# Nanobody design against a bacterial HPt domain-containing protein

Target, a bacterial HPt domain-containing protein: MQIDRARALQELGISEKLFNELLEIFIEQTESALKIFEETVYNKDYEEIRKNAHFIKGSAGNLRIDGIQGMAKEIERGAIEQQDIIVIKNNIGKLRVFFEEVKKEVSDG

Starting nanobody (both chains numbered sequentially): QVQLVESGGGLVQVGGSLRLSCVVSGSVENILSIGWYRQAPGKRREMVADITSTGTKYYAGSVKGRFTISRDNAKKTSYLQMNNVKPEDTGVYYCRLLAGNDYWGQGTQVTVSS

Predicted complex (target, then binder):
Amino acid sequence: MQIDRARALQELGISEKLFNELLEIFIEQTESALKIFEETVYNKDYEEIRKNAHFIKGSAGNLRIDGIQGMAKEIERGAIEQQDIIVIKNNIGKLRVFFEEVKKEVSDG
Amino acid sequence: QVQLVESGGGLVQVGGSLRLSCVVSGSVENILSIGWYRQAPGKRREMVADITSTGTKYYAGSVKGRFTISRDNAKKTSYLQMNNVKPEDTGVYYCRLLAGNDYWGQGTQVTVSS
């Protein structure tokens, strides 16, 4: 389970209707961000990888989606440290798995 | 280097109107929503209104029908129109931008006097 709704609603102080719409917006934005990783990893553009991971980390944190936030933080750290690009690519793959779980939880709820 | 600057707060008589503004400066991507929150003395900060990046508006029950949130994307500004204000509307009003980060303004004081 990637989304703890009770915790998120309490910490954010917003209605469930608003939270559900923010989740849909987050999903659209994160899908776009994941496509950006394709080009930036291909080009080994560590600064753009860092910026992209940073935005995903913040958006997930704002919605209390800890799994995505944690993986995005790891990708950001790897980009700052200029990790082997294969390690970054593998971590992006893990992020995609978590994101697919989020999408399923939103569609099933 | 994203900054939110609230303005328009002040003293207003019961039943009166006041318009708050929040100007967003800096480059912001992946915006989820912009909203207004308030904190009365001795109370928790509470949501007043929110407008999502898709334009859907949400209100707390205590202000619905009296307050209107809007935005002007060209000016990067959100507005909170406060009509028919009540003493319980007194508090510090904060602008909040949910984006790649959770940004807050410094707050603007609204005081409703009888």

All structures and binding effects here were computed, and none was measured experimentally.

## 1. S33→T

Binder S33, in CDR1, made slight contact with target L22. The threonine variant ranked far lower than the starting design, the first incumbent. It could not be placed reliably on the target. Threonine keeps the hydroxyl but adds a methyl branch, for which there may have been no room.

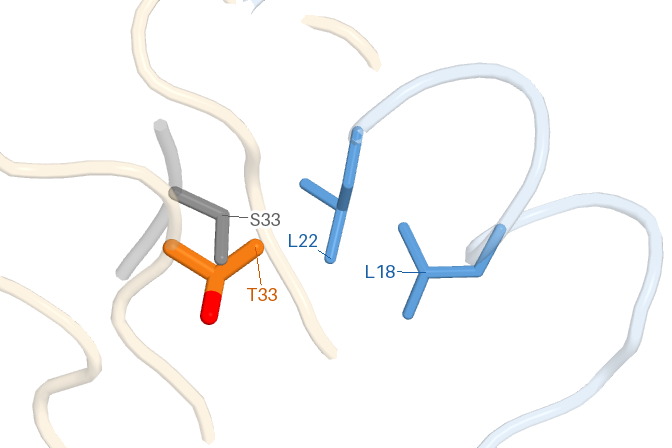
S33→T beside target L18 and L22, with the old side chain gray, the new one orange and target residues blue. Throughout, dashed lines are the polar contacts of just the one model drawn; a bond that most other predictions lack is treated as absent in the text.

## 2. S53→G/L98→F

Binder S53 in CDR2 grazed target I25, and binder L98 in CDR3 rested against target N62. Predicted affinity decreased sharply, and no dependable complex emerged. Glycine could have loosened CDR2, or the aromatic ring could have crowded the interface; the pair did not separate these possibilities.

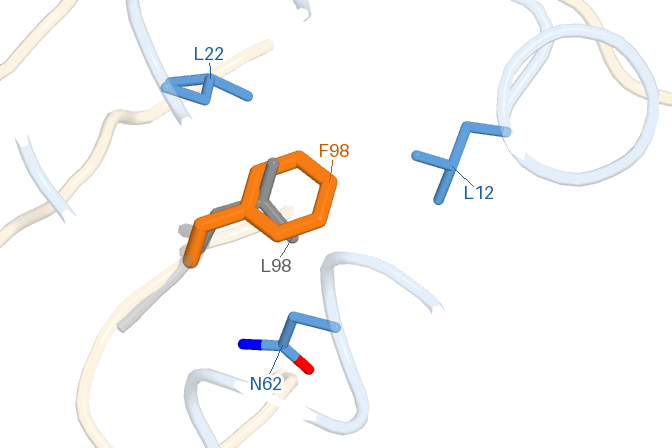
L98→F with target L12, L22 and N62.

## 3. L32→K

Binder L32, in CDR1, lay against target I25 and L63. With lysine there, the design ranked much lower. Its binding position became uncertain, plausibly because a charged amine is costly to bury among hydrophobic side chains.

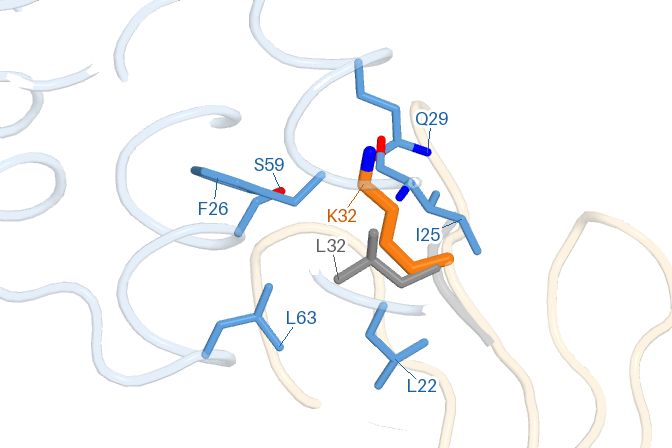
L32→K, overlaid on the incumbent's pose, among target L22, I25, F26 and L63.

## 4. G100→A

Binder G100, in CDR3, brushed target G58, S59 and N62. Alanine left predicted affinity about the same, and the incumbent stayed. It kept those light contacts and added one with target F55, so a methyl group apparently fitted without contributing much.

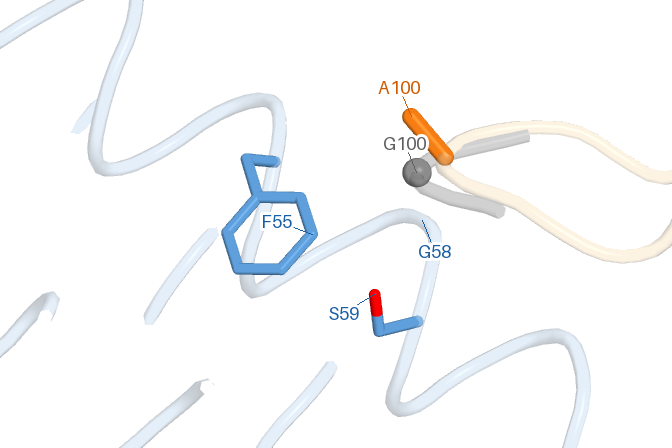
G100→A near target F55, G58 and S59.

## 5. T56→S/A99→S

In the binder, T56 of CDR2 lightly touched target E21, while the backbone of A99 in CDR3 hydrogen-bonded to target N62. The variant ranked level with the incumbent and was not kept. Binder S56 formed a hydrogen bond to E21, and S99 retained the backbone bond. An added polar contact may gain little when both partners could otherwise bond to water.

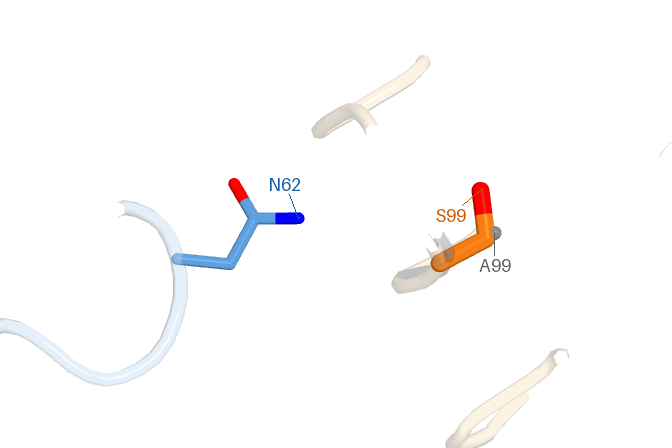
A99→S beside target N62.

## 6. N30→A

Binder N30, in CDR1, sat at the margins of target Q29, F55 and S59. Predicted affinity hardly moved, leaving the incumbent in place. The alanine settled against F55, but binder E29 lost its own contact with that ring, so the two effects may have cancelled.

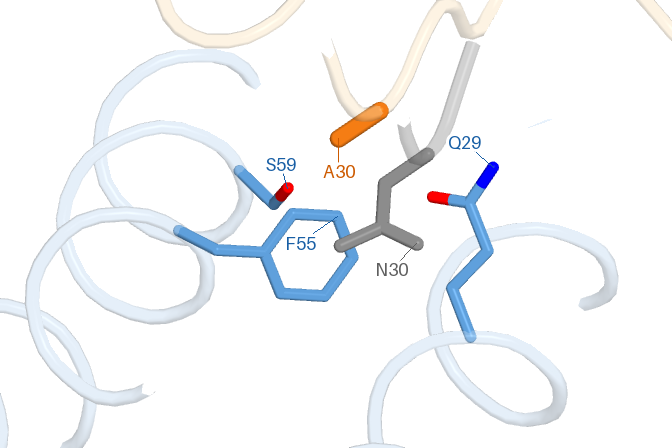
N30→A with target Q29, F55 and S59.

## 7. R96→P/L98→I

In the binder's CDR3, R96 hydrogen-bonded to the backbone of target L12, and L98 leaned on target N62. This pair ranked far below the incumbent, with no trustworthy binding arrangement. Proline cannot supply arginine's hydrogen bond and constrains the backbone, while isoleucine branches closer to the backbone than leucine. Either could have disturbed the loop.

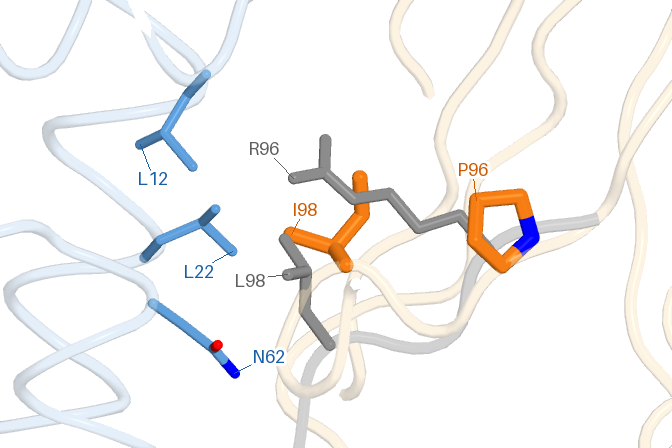
R96→P/L98→I, overlaid on the incumbent's pose, with target L12, L22 and N62.

## 8. S33→T/G100→R

Binder S33 had marginal contact with target L22, as did binder G100 with target G58, S59 and N62. A large decrease in predicted affinity followed, and the complex was poorly defined. S33→T had done this alone, so the result said little about arginine at position 100.

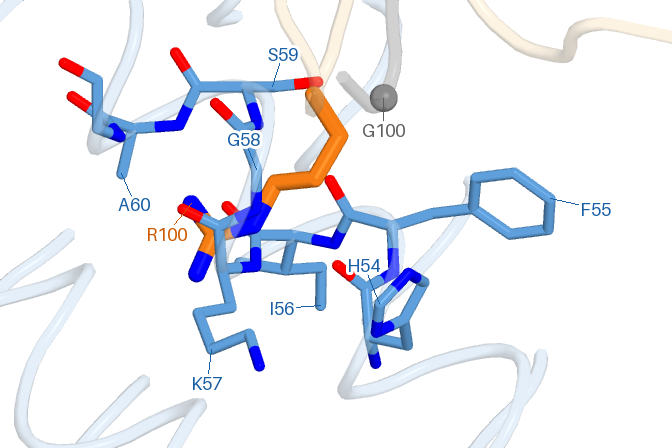
G100→R, overlaid on the incumbent's pose, beside target residues H54 through G61.

## 9. L32→V/Y58→N

Binder L32 contacted target I25 and L63, and binder Y58 in CDR2 lay along target K17 and L18. The variant ranked much lower. No credible docking position was found. Both changes reduced hydrophobic surface, and valine may have been too short to reach leucine's partners, though neither change was isolated here.

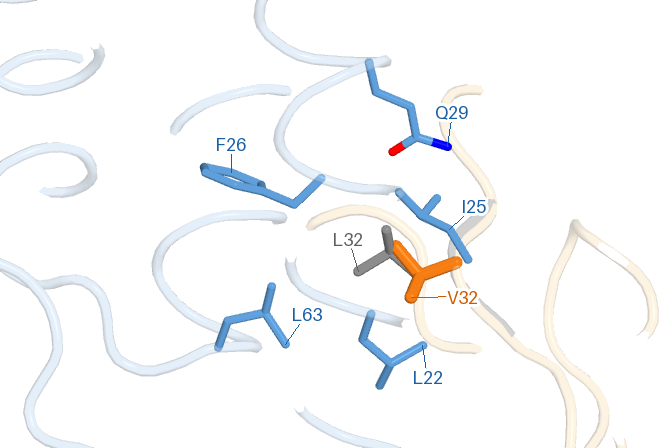
L32→V, overlaid on the incumbent's pose, with target L22, I25, F26 and L63.

## 10. N101→H

Binder N101, in CDR3, used its backbone to hydrogen-bond to target N62. Histidine ranked about equally and was not adopted. The bond survived, although binder E29 lost contact with target F55. A bond made through the backbone probably leaves some freedom in the side chain.

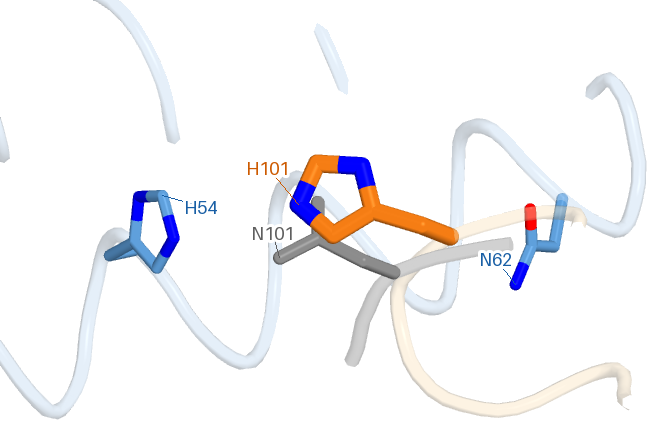
N101→H near target H54 and N62.

## 11. D50→G

Binder D50, in CDR2, sat against target L18. Removing its side chain decreased predicted affinity greatly and left the binder without a well-defined position. That contact alone does not readily explain so large an effect. Glycine may have opened a cavity or loosened the binder's own structure.

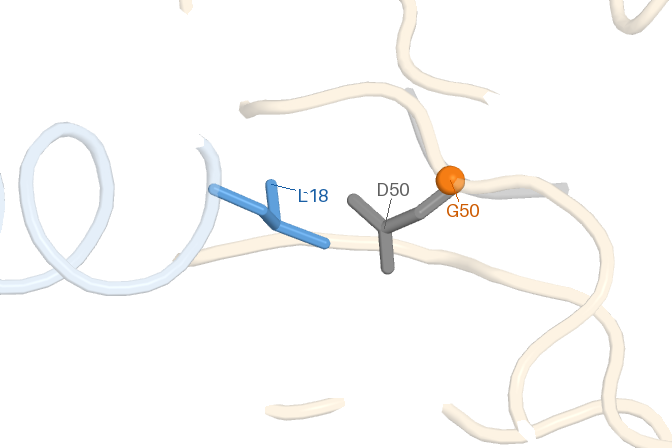
D50→G next to target L18.

## 12. R96→K/N101→A

Binder R96 hydrogen-bonded to the backbone of target L12, and the backbone of binder N101 bonded to target N62. Together the changes ranked far lower. Both bonds gave way to faint contacts, and binder E29 came away from target F55. Lysine keeps the charge but may lack the reach and bonding geometry of arginine, although the alanine could also have shifted CDR3.

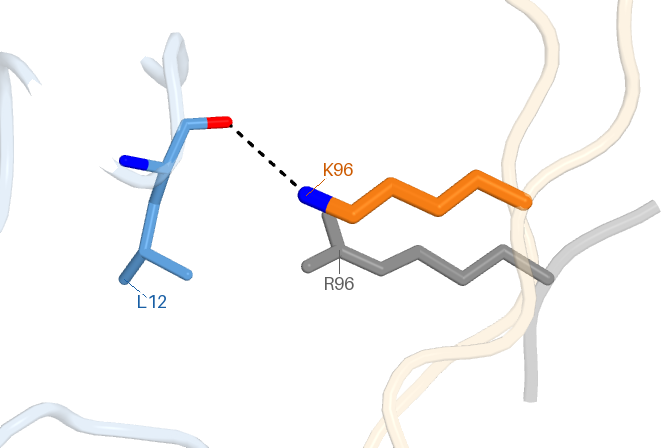
R96→K beside target L12.

## 13. E29→T/T56→S

Binder E29, in CDR1, rested on target F55, and binder T56 just reached target E21. Predicted affinity increased, and this variant became the incumbent. Binder T29 touched F55 only lightly, while S56 hydrogen-bonded to E21.

Removing a negative charge from beside an aromatic ring may have helped. T56→S had brought no gain when paired with A99→S, which points toward position 29, but neither change was tested alone.

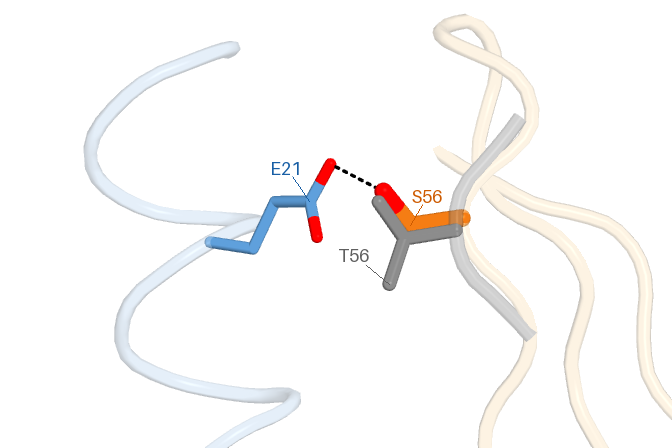
T56→S with target E21.

## 14. G100→A

In the new incumbent, binder G100 skimmed target F55, G58, S59 and N62. The rank was essentially unchanged by alanine, so glycine stayed. The light contact with F55 disappeared, and binder A99 regained a backbone bond to N62 that this incumbent lacked. Again the methyl seemed to be merely tolerated.

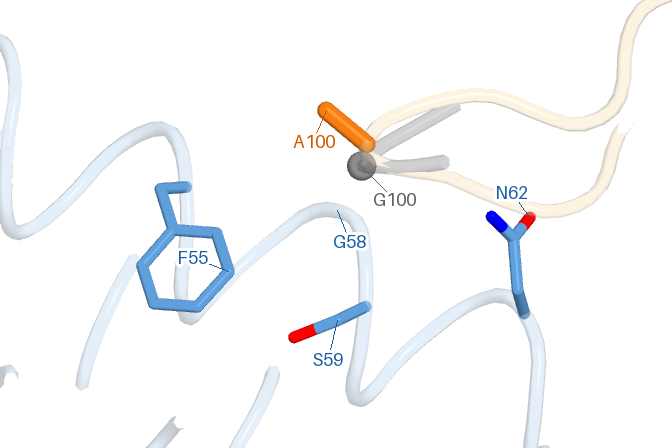
G100→A with target F55, G58, S59 and N62.

## 15. Y58→N

Binder Y58 now lay across target K17, L18 and E21 and hydrogen-bonded to E21. Predicted affinity held roughly steady, and the change was not kept. Asparagine bonded to K17 and E21 and still contacted L18, but binder T52 and T54 lost their bonds to E21, and T52 its close contact too.

The polar network apparently rearranged without net gain. This made L32→V the likelier cause of the drop in variant 9, although the background differed.

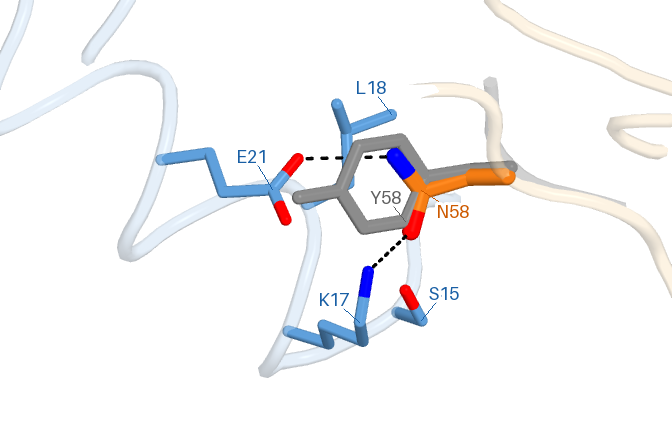
Y58→N among target S15, K17, L18 and E21.

## 16. L32→F

Binder L32 still nestled against target I25 and L63. Phenylalanine ranked higher and was carried forward in the new incumbent. Its ring kept both partners and also reached target L22, F26 and S59. Binder N30 gained hydrogen bonds to target S59 and the F55 backbone, and binder A99 bonded through its backbone to target N62, while binder L98 lost contact with N62.

The larger side chain probably filled a hydrophobic pocket that leucine had only partly occupied. That reading also fits the poor results with lysine and the valine-containing pair.

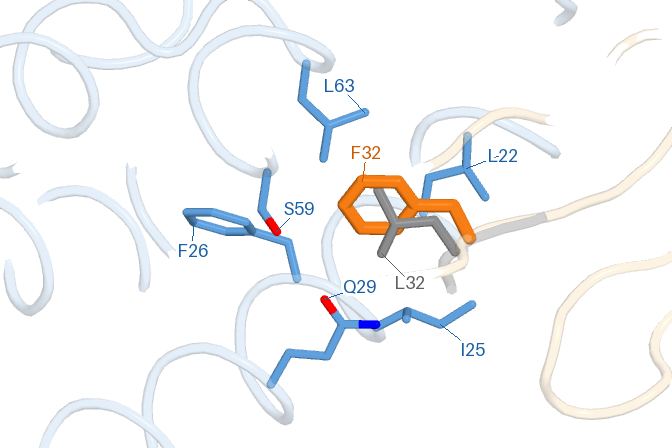
L32→F among target L22, I25, F26, S59 and L63.

## 17. D50→V/G100→L

Binder D50 abutted target L18, and binder G100 lay loosely by target G58, S59 and N62. Predicted affinity fell steeply, and the binding mode could not be resolved. Valine might have suited a leucine neighbor, but it removed a carboxylate that may have a structural role. Leucine at position 100 may also have been too large for a site that accepted alanine.

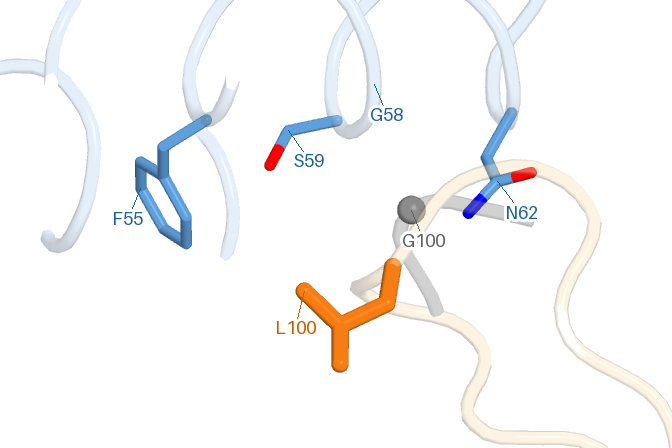
G100→L near target F55, G58, S59 and N62.

## 18. F32→S/A99→V

Binder F32 was surrounded by target L22, I25, F26, S59 and L63, and the backbone of binder A99 bonded to target N62. The variant ranked far beneath the incumbent. Binder S32 only grazed target L22, I25 and Q29, and V99 kept just a slight contact with N62. Binder N30 and I31 lost their hydrogen bonds to the target, and binder R96 came close to the like-charged target R64.

A new bond between the backbones of binder G100 and target S59 did not compensate. Emptying the pocket probably unseated CDR1, though valine may have shared the blame.

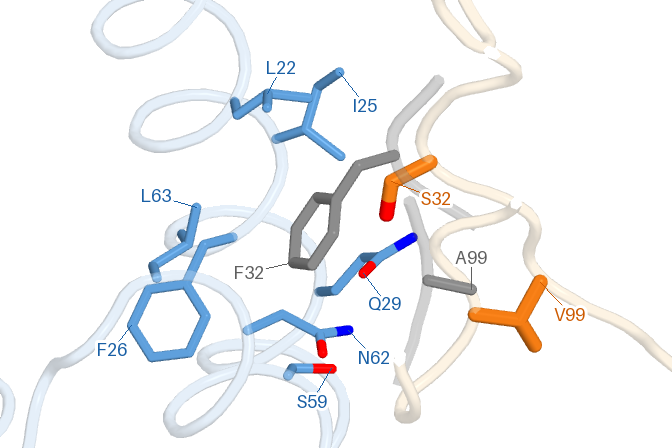
F32→S/A99→V with target L22, I25, F26, N62 and L63.

## 19. T29→I/D50→P

Binder T29 by now rested against target F55, and binder D50 against target L18. The decrease in predicted affinity was large, and no convincing complex was obtained. Proline could have distorted the strand at position 50, where every replacement had accompanied a steep drop. The isoleucine's own effect remained unknown.

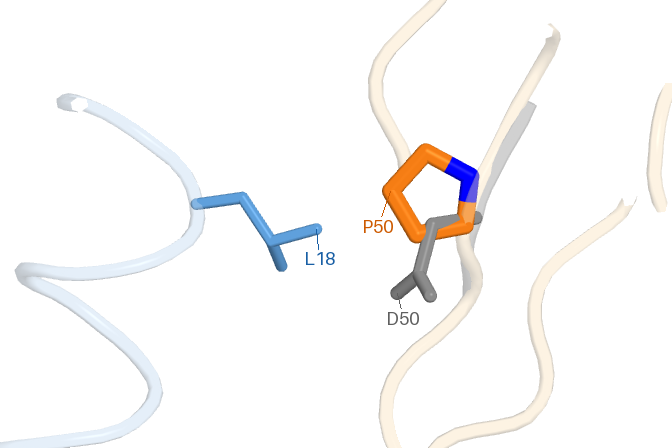
D50→P, overlaid on the incumbent's pose, beside target L18.

## The best design and what the target wants

The best design was variant 16, carrying E29→T/L32→F/T56→S. It ranked far higher than the start, and its interface was predicted with confidence.

Final sequence: QVQLVESGGGLVQVGGSLRLSCVVSGSVTNIFSIGWYRQAPGKRREMVADITSTGSKYYAGSVKGRFTISRDNAKKTSYLQMNNVKPEDTGVYYCRLLAGNDYWGQGTQVTVSS

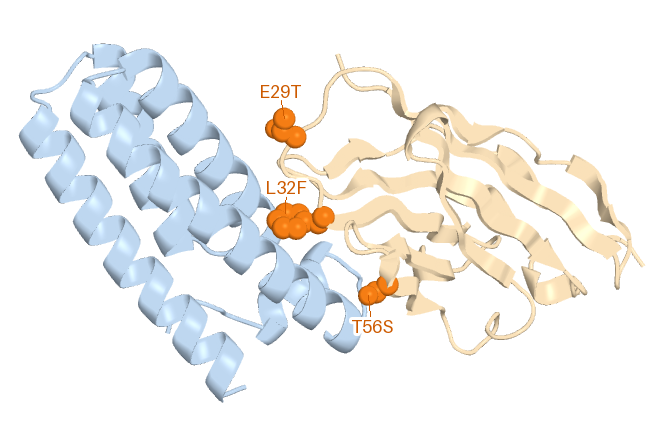
The final complex, with the target pale blue, the binder pale orange and side chains that differ from the start as orange spheres.

Above all, the predictions favored a large hydrophobic side chain at binder position 32, against target L22, I25, F26 and L63. Phenylalanine was the best residue tried and the only single change to increase predicted affinity. Beside it, binder T29 and N30 covered target F55, N30 bonded to target S59 and the F55 backbone, and the backbone of binder I31 bonded to target Q29.

Target E21 was served by hydrogen-bond donors, namely the hydroxyls of binder T52, T54, S56 and Y58, with asparagine an even trade at 58. Binder M47 in the framework contacted target I14, and binder D50 contacted target L18. In CDR3, the predictions favored keeping R96 for its bond to the target L12 backbone, along with a loop shape that presented the backbones of 99 and 101 to target N62.

The modelled results argued against small or charged residues at binder position 32, threonine at 33, and replacing D50. Changes to R96 or L98, and anything larger than alanine at 100, appeared only in pairs that ranked far lower, so those cautions were less certain.